# Tuning a nanobody against threonine-phosphate decarboxylase

The surface covered by our nanobody was mostly helical: a long stretch near the start of the target sequence, a second helix near its end, and a little strand. The target was threonine-phosphate decarboxylase from Pseudomonadota, possibly just one domain of it. Every structure and binding effect here came from computation, and none from experiment.

Target sequence: MLADRPAQHLQRQRLLIDSARLQQLLTVNGLEPSGGCALFQRVELANAAQLHGFLAERGVLVRLFNTPPGIRFGLPADEPGWQRLARGLSDFQQRYK

Starting nanobody: QVQLVESGGGSVQAGGSLRLSCAASGRTFSKYAMAWFRQAPGKERENVAVILSIGGGAYYAESVKGRFTISRDNAKNTVYLQMNSLKPEDTAVYYCAAWDPLSGLTGSSPPEFYWGQGTQVTVSS

Folding the sequences together gives this model.
Amino acid sequence: MLADRPAQHLQRQRLLIDSARLQQLLTVNGLEPSGGCALFQRVELANAAQLHGFLAERGVLVRLFNTPPGIRFGLPADEPGWQRLARGLSDFQQRYK
Amino acid sequence: QVQLVESGGGSVQAGGSLRLSCAASGRTFSKYAMAWFRQAPGKERENVAVILSIGGGAYYAESVKGRFTISRDNAKNTVYLQMNSLKPEDTAVYYCAAWDPLSGLTGSSPPEFYWGQGTQVTVSS
Repeated sequence: MLADRPAQHLQRQRLLIDSARLQQLLTVNGLEPSGGCALFQRVELANAAQLHGFLAERGVLVRLFNTPPGIRFGLPADEPGWQRLARGLSDFQQRYK
Repeated sequence: QVQLVESGGGSVQAGGSLRLSCAASGRTFSKYAMAWFRQAPGKERENVAVILSIGGGAYYAESVKGRFTISRDNAKNTVYLQMNSLKPEDTAVYYCAAWDPLSGLTGSSPPEFYWGQGTQVTVSS
């Protein structure tokens, strides 16, 4: 559909911007991405399960992996989602240094 | 607050190379992520490459991956786009952009993009 084509194009244009935003947000909160693509950033950390639960309690759903322990972060769908992720990561860093 | 000036555009035959530069003026260059966009006649502007303000990571559109390299020199307040193996479809006006990727995360307005005036790249067969 012609109406869908411009929306898909705009989303592709924002994908690189949002991928950069996610990596920047993780980095300033002491999390180093170990790998990723335009849609996801993976971070390996020993306390992945703790972070996963901490974020879930704050309405931030991420994917937990066990081998090696880690979290896969996706792009938030909207600005409130970005703000919840940013607050959750900042609070986690302060609490668990 | 940030002014961006592109240079290095020109004409080249397919298979050739060009290096674009974007000089930034203003304070706090190091906090901005930088990007190159391009717009061919009759087409929408598209993001070509992004380089982070922290960590040096870079992202590329699939159409240029492996051929283009974005880099930055914070001491010179400059971002570069090295374009190799150029194709006629790379013909476009190339724009430099800057923004703070973390702006707005505390409930503020969306991030503001600063744009350069653009530099023409023409690739002939």

Numbering ran sequentially along each chain, without an antibody scheme. The nanobody's CDR2 loop lay across target residues from Leu16 to Thr27, while CDR3 reached Ile17, Arg21 and their neighbours, and the second helix around Trp82. A script chose the mutations, all in the nanobody, and each variant was compared with the incumbent, the best design up to that point.

## Arginine in place of Leu52

Arginine in place of Leu52 came out far behind in the prediction. This CDR2 leucine had rested against the target's Ala20, Gln23 and Gln24, and the variant could not be placed reliably. A long, charged side chain probably suited that close fit poorly.

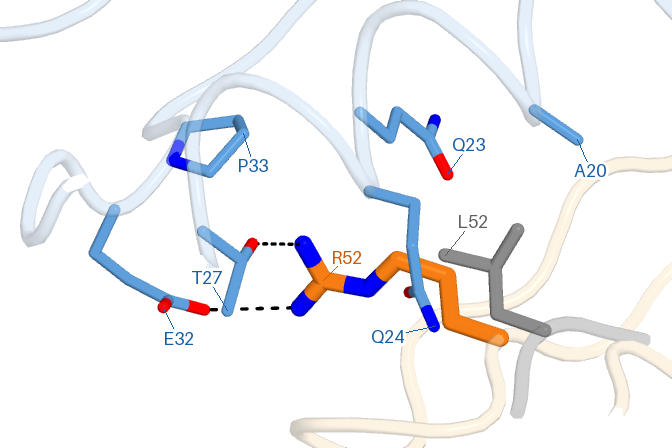
Arginine in place of Leu52 near Ala20, Gln23 and Gln24, with the old side chain gray, the new one orange and target residues blue. Here and below, any dashes link polar atoms that lie close in one sampled model; the text counts only contacts that most of the models share.

## Valine in place of Leu105

With valine in place of Leu105, in CDR3, predicted affinity fell. Leucine had bridged the target's helices, touching Arg21, Leu25, Trp82 and Ala86. The variant's binding mode was uncertain, but valine may have been too short for this largely hydrophobic patch.

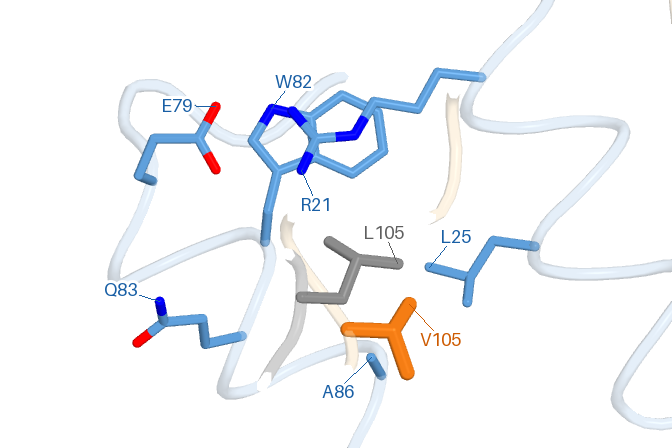
Valine in place of Leu105, with the target's Arg21, Leu25, Trp82 and Ala86.

## Serine in place of Pro101

Serine in place of Pro101 brought a predicted loss. The CDR3 proline had lain against the target's Arg21 and Gln24, its backbone hydrogen-bonded to Arg21. No dependable arrangement emerged for serine, which perhaps left the loop too flexible.

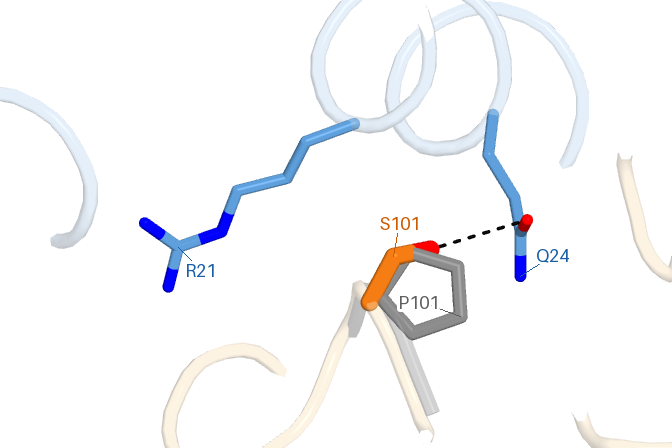
Serine in place of Pro101, beside the target's Arg21 and Gln24.

## Tyrosine in place of Ser103

Tyrosine in place of Ser103 left predicted affinity about level. This CDR3 position bonded to the target's Arg21 through its backbone both before and after, and the ring found no partner. Elsewhere, the binder's Leu105 gained contact with Gln83 and its Tyr59 lost Ala20.

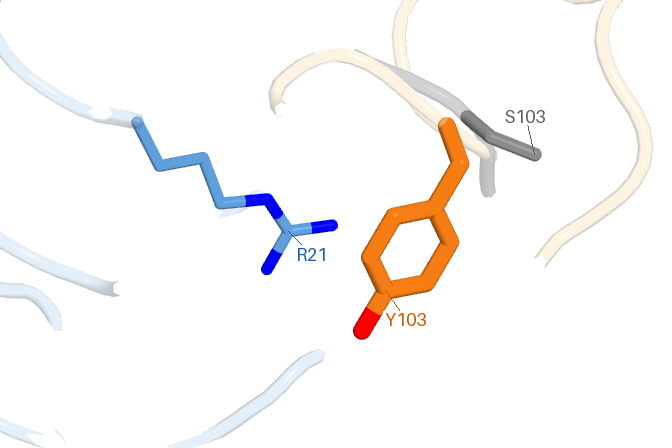
Tyrosine in place of Ser103, with the target's Arg21.

## Phenylalanine in place of Tyr59

Phenylalanine in place of Tyr59, in CDR2, made little predicted difference. The ring still met the target's Ser19, Ala20 and Gln23, but lost Leu16 and the hydrogen bonds to Gln23 and Gln41. CDR3 also let go of the target's Gln83 and Ala86. Those interactions seemed to contribute little on balance.

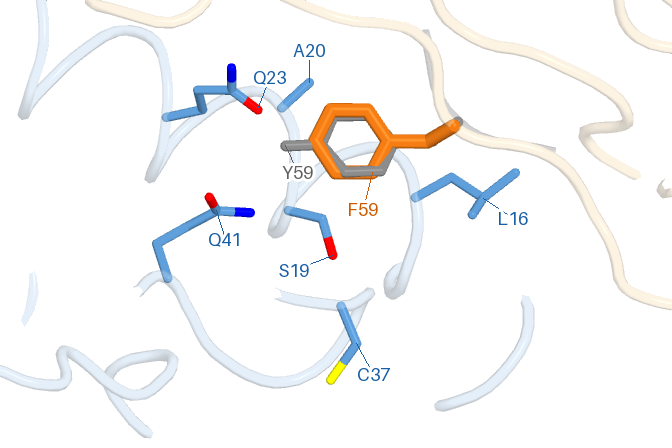
Phenylalanine in place of Tyr59, among the target's Leu16, Ser19, Ala20, Gln23 and Gln41.

## Asparagine in place of Tyr59

Asparagine in place of Tyr59 also drew level in the prediction. It only grazed the target's Leu16, Ser19, Ala20 and Gln23, so even the ring appeared dispensable, despite tyrosine's extensive contacts.

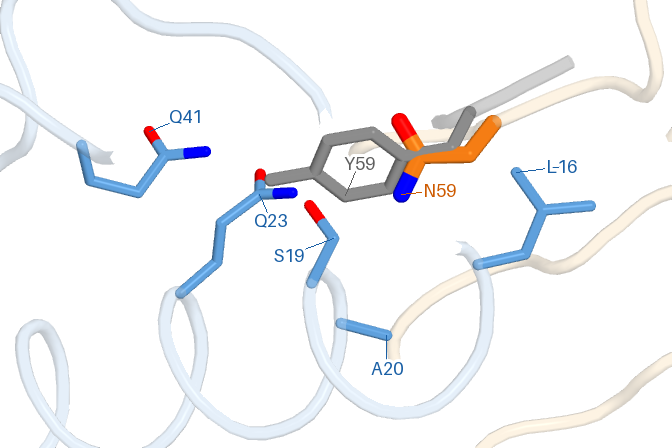
Asparagine in place of Tyr59, with the target's Leu16, Ser19, Ala20, Gln23 and Gln41.

## Threonine in place of Ser53

The variant with threonine in place of Ser53 was expected to be a weaker binder. The hydrogen bond from this CDR2 position to the target's Gln24 survived, but the binder's Pro101 and Leu102 both lost touch with that glutamine. The added methyl group may have disturbed the fit around it.

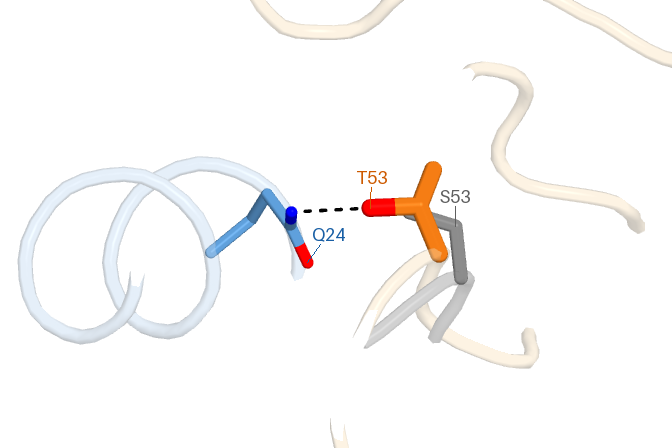
Threonine in place of Ser53, next to the target's Gln24.

## Glycine in place of Ser103, leucine in place of Gly104

Glycine in place of Ser103, with leucine in place of Gly104, gave a large predicted loss. The original backbone had hydrogen-bonded to the target's Arg21 and Gln83, whereas the variant had no trustworthy placement. Moving a glycine could have reshaped the loop, though neither mutation was tested alone.

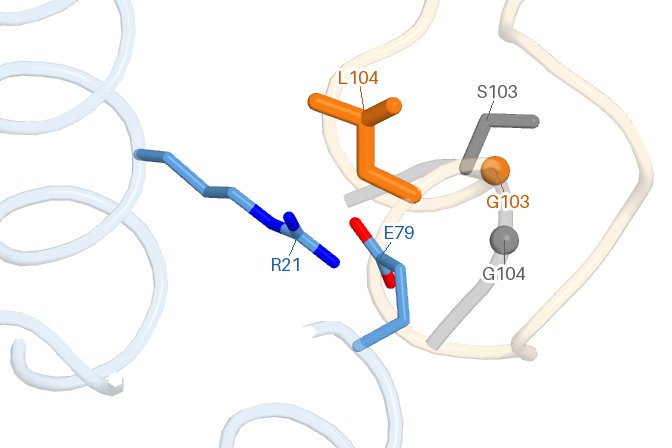
Glycine in place of Ser103 and leucine in place of Gly104, with the target's Arg21 and Glu79.

## Threonine in place of Leu105

Threonine in place of Leu105 came out behind in the prediction. As with valine, the binding mode was unresolved. Both are short and branch near the backbone, so both plausibly lacked leucine's reach toward the target's Leu25 and Trp82.

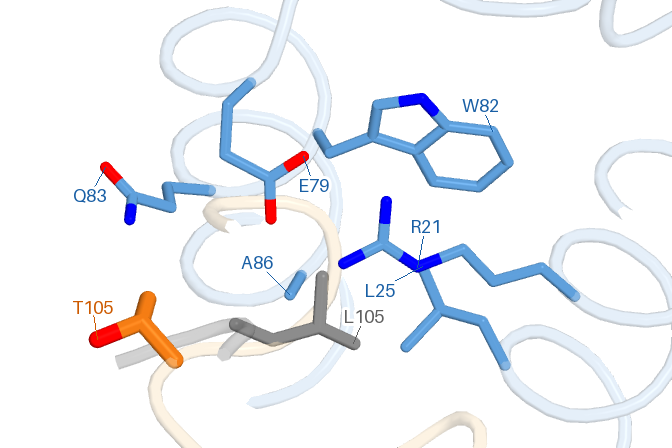
Threonine in place of Leu105, laid onto the earlier design's pose near the target's Leu25 and Trp82.

## Aspartate in place of Leu105

With aspartate in place of Leu105, predicted affinity fell steeply, again without a reliable model of the complex. Burying a charge against the target's Leu25 and Trp82 would be costly, and nearby Arg21 apparently could not compensate.

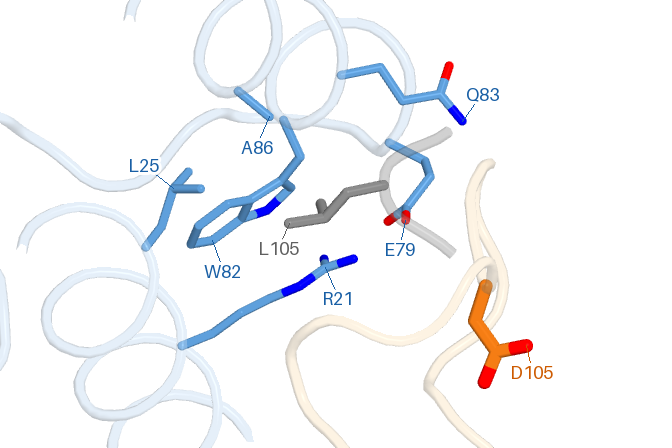
Aspartate in place of Leu105, laid onto the earlier design's pose near the target's Arg21, Leu25 and Trp82.

## Alanine in place of Ser103

Alanine in place of Ser103 brought a predicted gain and became the incumbent. The backbone hydrogen bond to the target's Arg21 remained and no other contact changed, so the contacts did not explain the improvement.

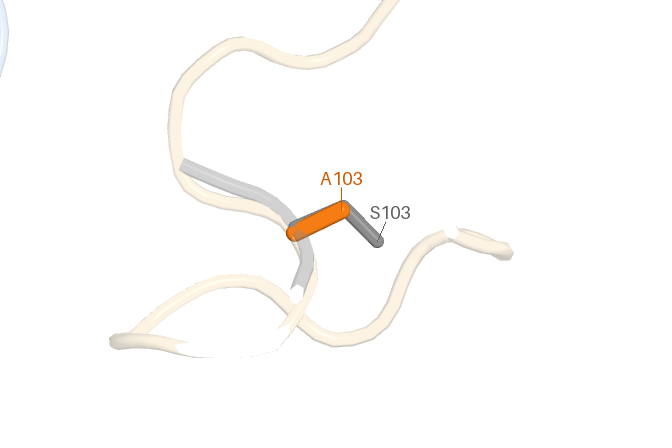
Alanine in place of Ser103, with no target residue close enough to be drawn.

## Phenylalanine in place of Trp99

Predicted affinity rose with phenylalanine in place of Trp99, and this CDR3 mutation was carried forward alongside Ala103. Both rings lay against the target's Ile17. The smaller one may have fitted more comfortably, since the gain came despite lost backbone hydrogen bonds from the binder's Ile54 to Gln24 and its Ala103 to Arg21.

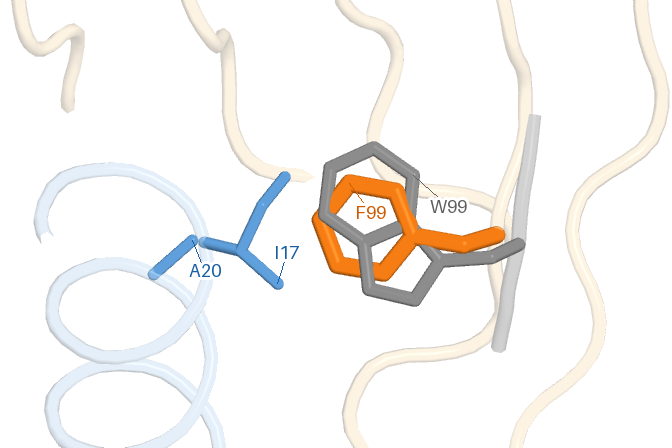
Phenylalanine in place of Trp99, beside the target's Ile17 and Ala20.

## Serine in place of Val50, histidine in place of Tyr59

Serine in place of Val50, with histidine in place of Tyr59, roughly matched the incumbent in the prediction and was not kept. In CDR2, serine only brushed the target's Leu16, which valine had covered, and histidine held none of tyrosine's contacts. The nanobody shifted: its Phe99 and Pro101 reached Ala20, its Ile54 regained the bond to Gln24, and its framework Arg45 lost one to Gln13. These exchanges may have cancelled out.

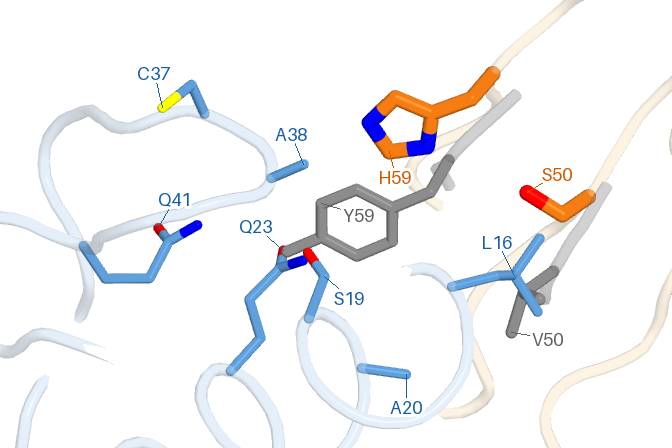
Serine in place of Val50 and histidine in place of Tyr59, near the target's Leu16, Ser19, Ala20 and Gln23.

## Proline in place of Ser108, leucine in place of Pro111

Proline in place of Ser108, together with leucine in place of Pro111, came out ahead in the prediction, and both CDR3 mutations joined the incumbent. Position 108 stayed clear of the target, while Leu111 settled against its Arg21, which the old proline had only skimmed. The binder's Ala103 recovered its bond to Arg21, and its Ile54 lost Thr27. Leucine against arginine's hydrocarbon stem or a stiffer loop could each have helped; the credit could not be divided.

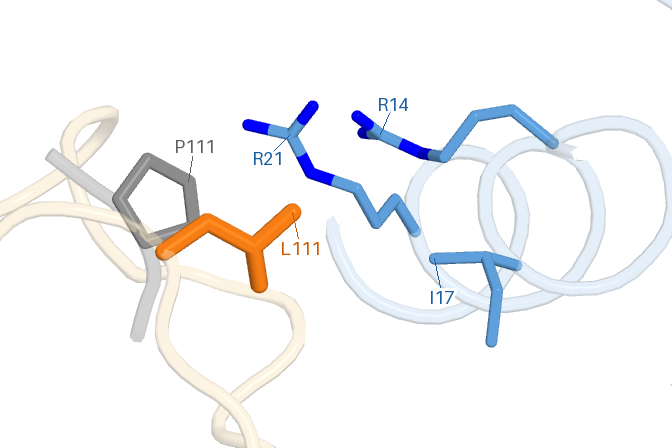
Leucine in place of Pro111, with the target's Arg14, Ile17 and Arg21.

## Tyrosine in place of Leu102

Tyrosine in place of Leu102, in CDR3, lowered predicted affinity. It kept leucine's contacts with the target's Gln24 and Val28 but lost Leu25. Although it and the binder's Ser53 made new hydrogen bonds to Gln24, neighbouring Pro101 came away from Arg21. The larger ring probably displaced the loop.

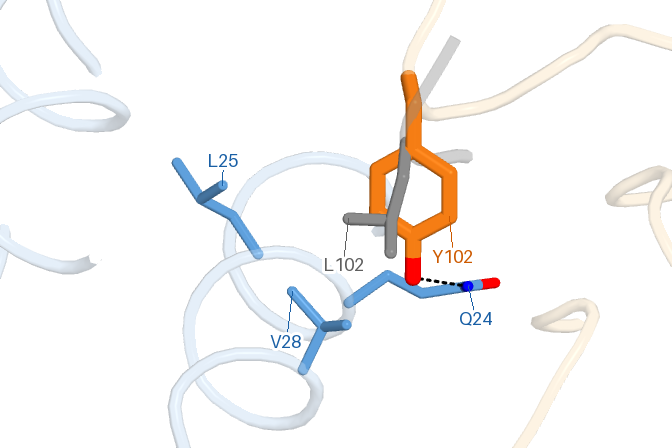
Tyrosine in place of Leu102, with the target's Gln24, Leu25 and Val28.

## Aspartate in place of Gly57

Aspartate in place of Gly57 was predicted to be about neutral and was set aside. This CDR2 position went from a glancing touch on the target's Gln23 to close contact and a hydrogen bond, while the binder's Ile54 lost Gln24. The new bond perhaps just replaced bonds to water.

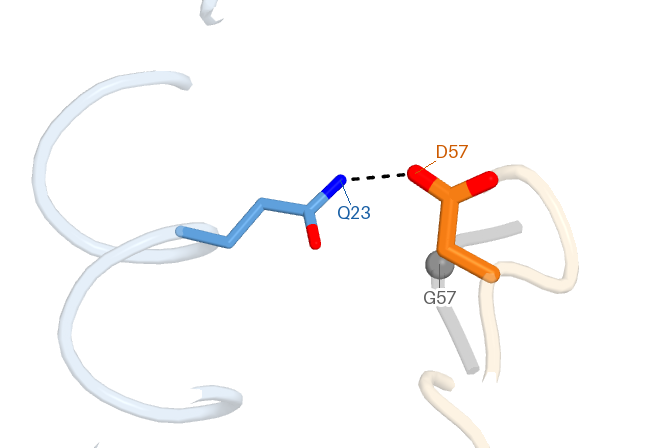
Aspartate in place of Gly57, beside the target's Gln23.

## Tyrosine in place of Phe99, threonine in place of Phe113

The variant with tyrosine in place of Phe99 and threonine in place of Phe113 was expected to be a much weaker binder. Both CDR3 phenylalanines had covered the target's Ile17; tyrosine still did, but threonine fell away. The binder's Ile54 also lost Gln24, and its Tyr59 lost Leu16. Poorer hydrophobic cover of Ile17 was a plausible cause, though the mutations' effects were not separated.

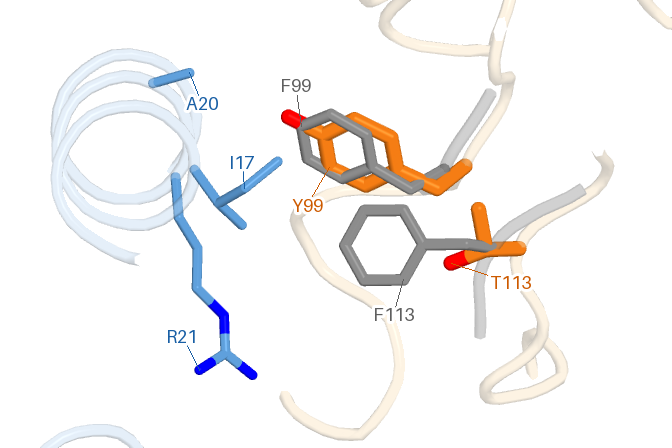
Tyrosine in place of Phe99 and threonine in place of Phe113, with the target's Ile17, Ala20 and Arg21.

## The resulting design

The best design carried Phe99, Ala103, Pro108 and Leu111, all in CDR3. It came out far ahead of the start in the prediction, with moderate confidence in the modelled interface.

Final nanobody: QVQLVESGGGSVQAGGSLRLSCAASGRTFSKYAMAWFRQAPGKERENVAVILSIGGGAYYAESVKGRFTISRDNAKNTVYLQMNSLKPEDTAVYYCAAFDPLAGLTGPSPLEFYWGQGTQVTVSS

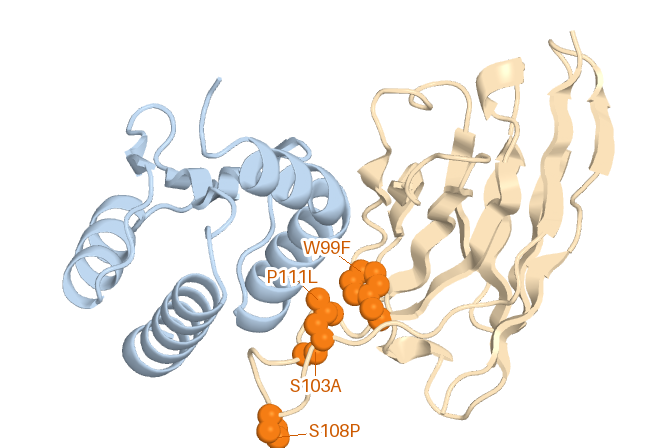
The whole final complex, with the target pale blue, the binder pale orange and the changed side chains as orange spheres.

## What this target wanted

The predictions favored hydrophobic side chains of the right size along the target's helices. On the binder, that meant Leu52 against Ala20 and Gln23, Leu102 against Gln24, Leu25 and Val28, and Leu105 against Arg21 and Trp82. The target's Ile17 was best served by the binder's Phe99, with Phe113 alongside. Around Arg21, the favored loop held Pro101, Ala103 and Leu111, the last supported only in combination with Pro108.

The predictions argued against arginine at binder position 52, threonine at 53, serine at 101, tyrosine at 102, and short or charged residues at 105. They also disfavored the paired mutations at 103 and 104 and at 99 and 113. Position 59 was tolerant, and added side-chain hydrogen bonds to the target's Gln23 or Gln24 brought no predicted gain.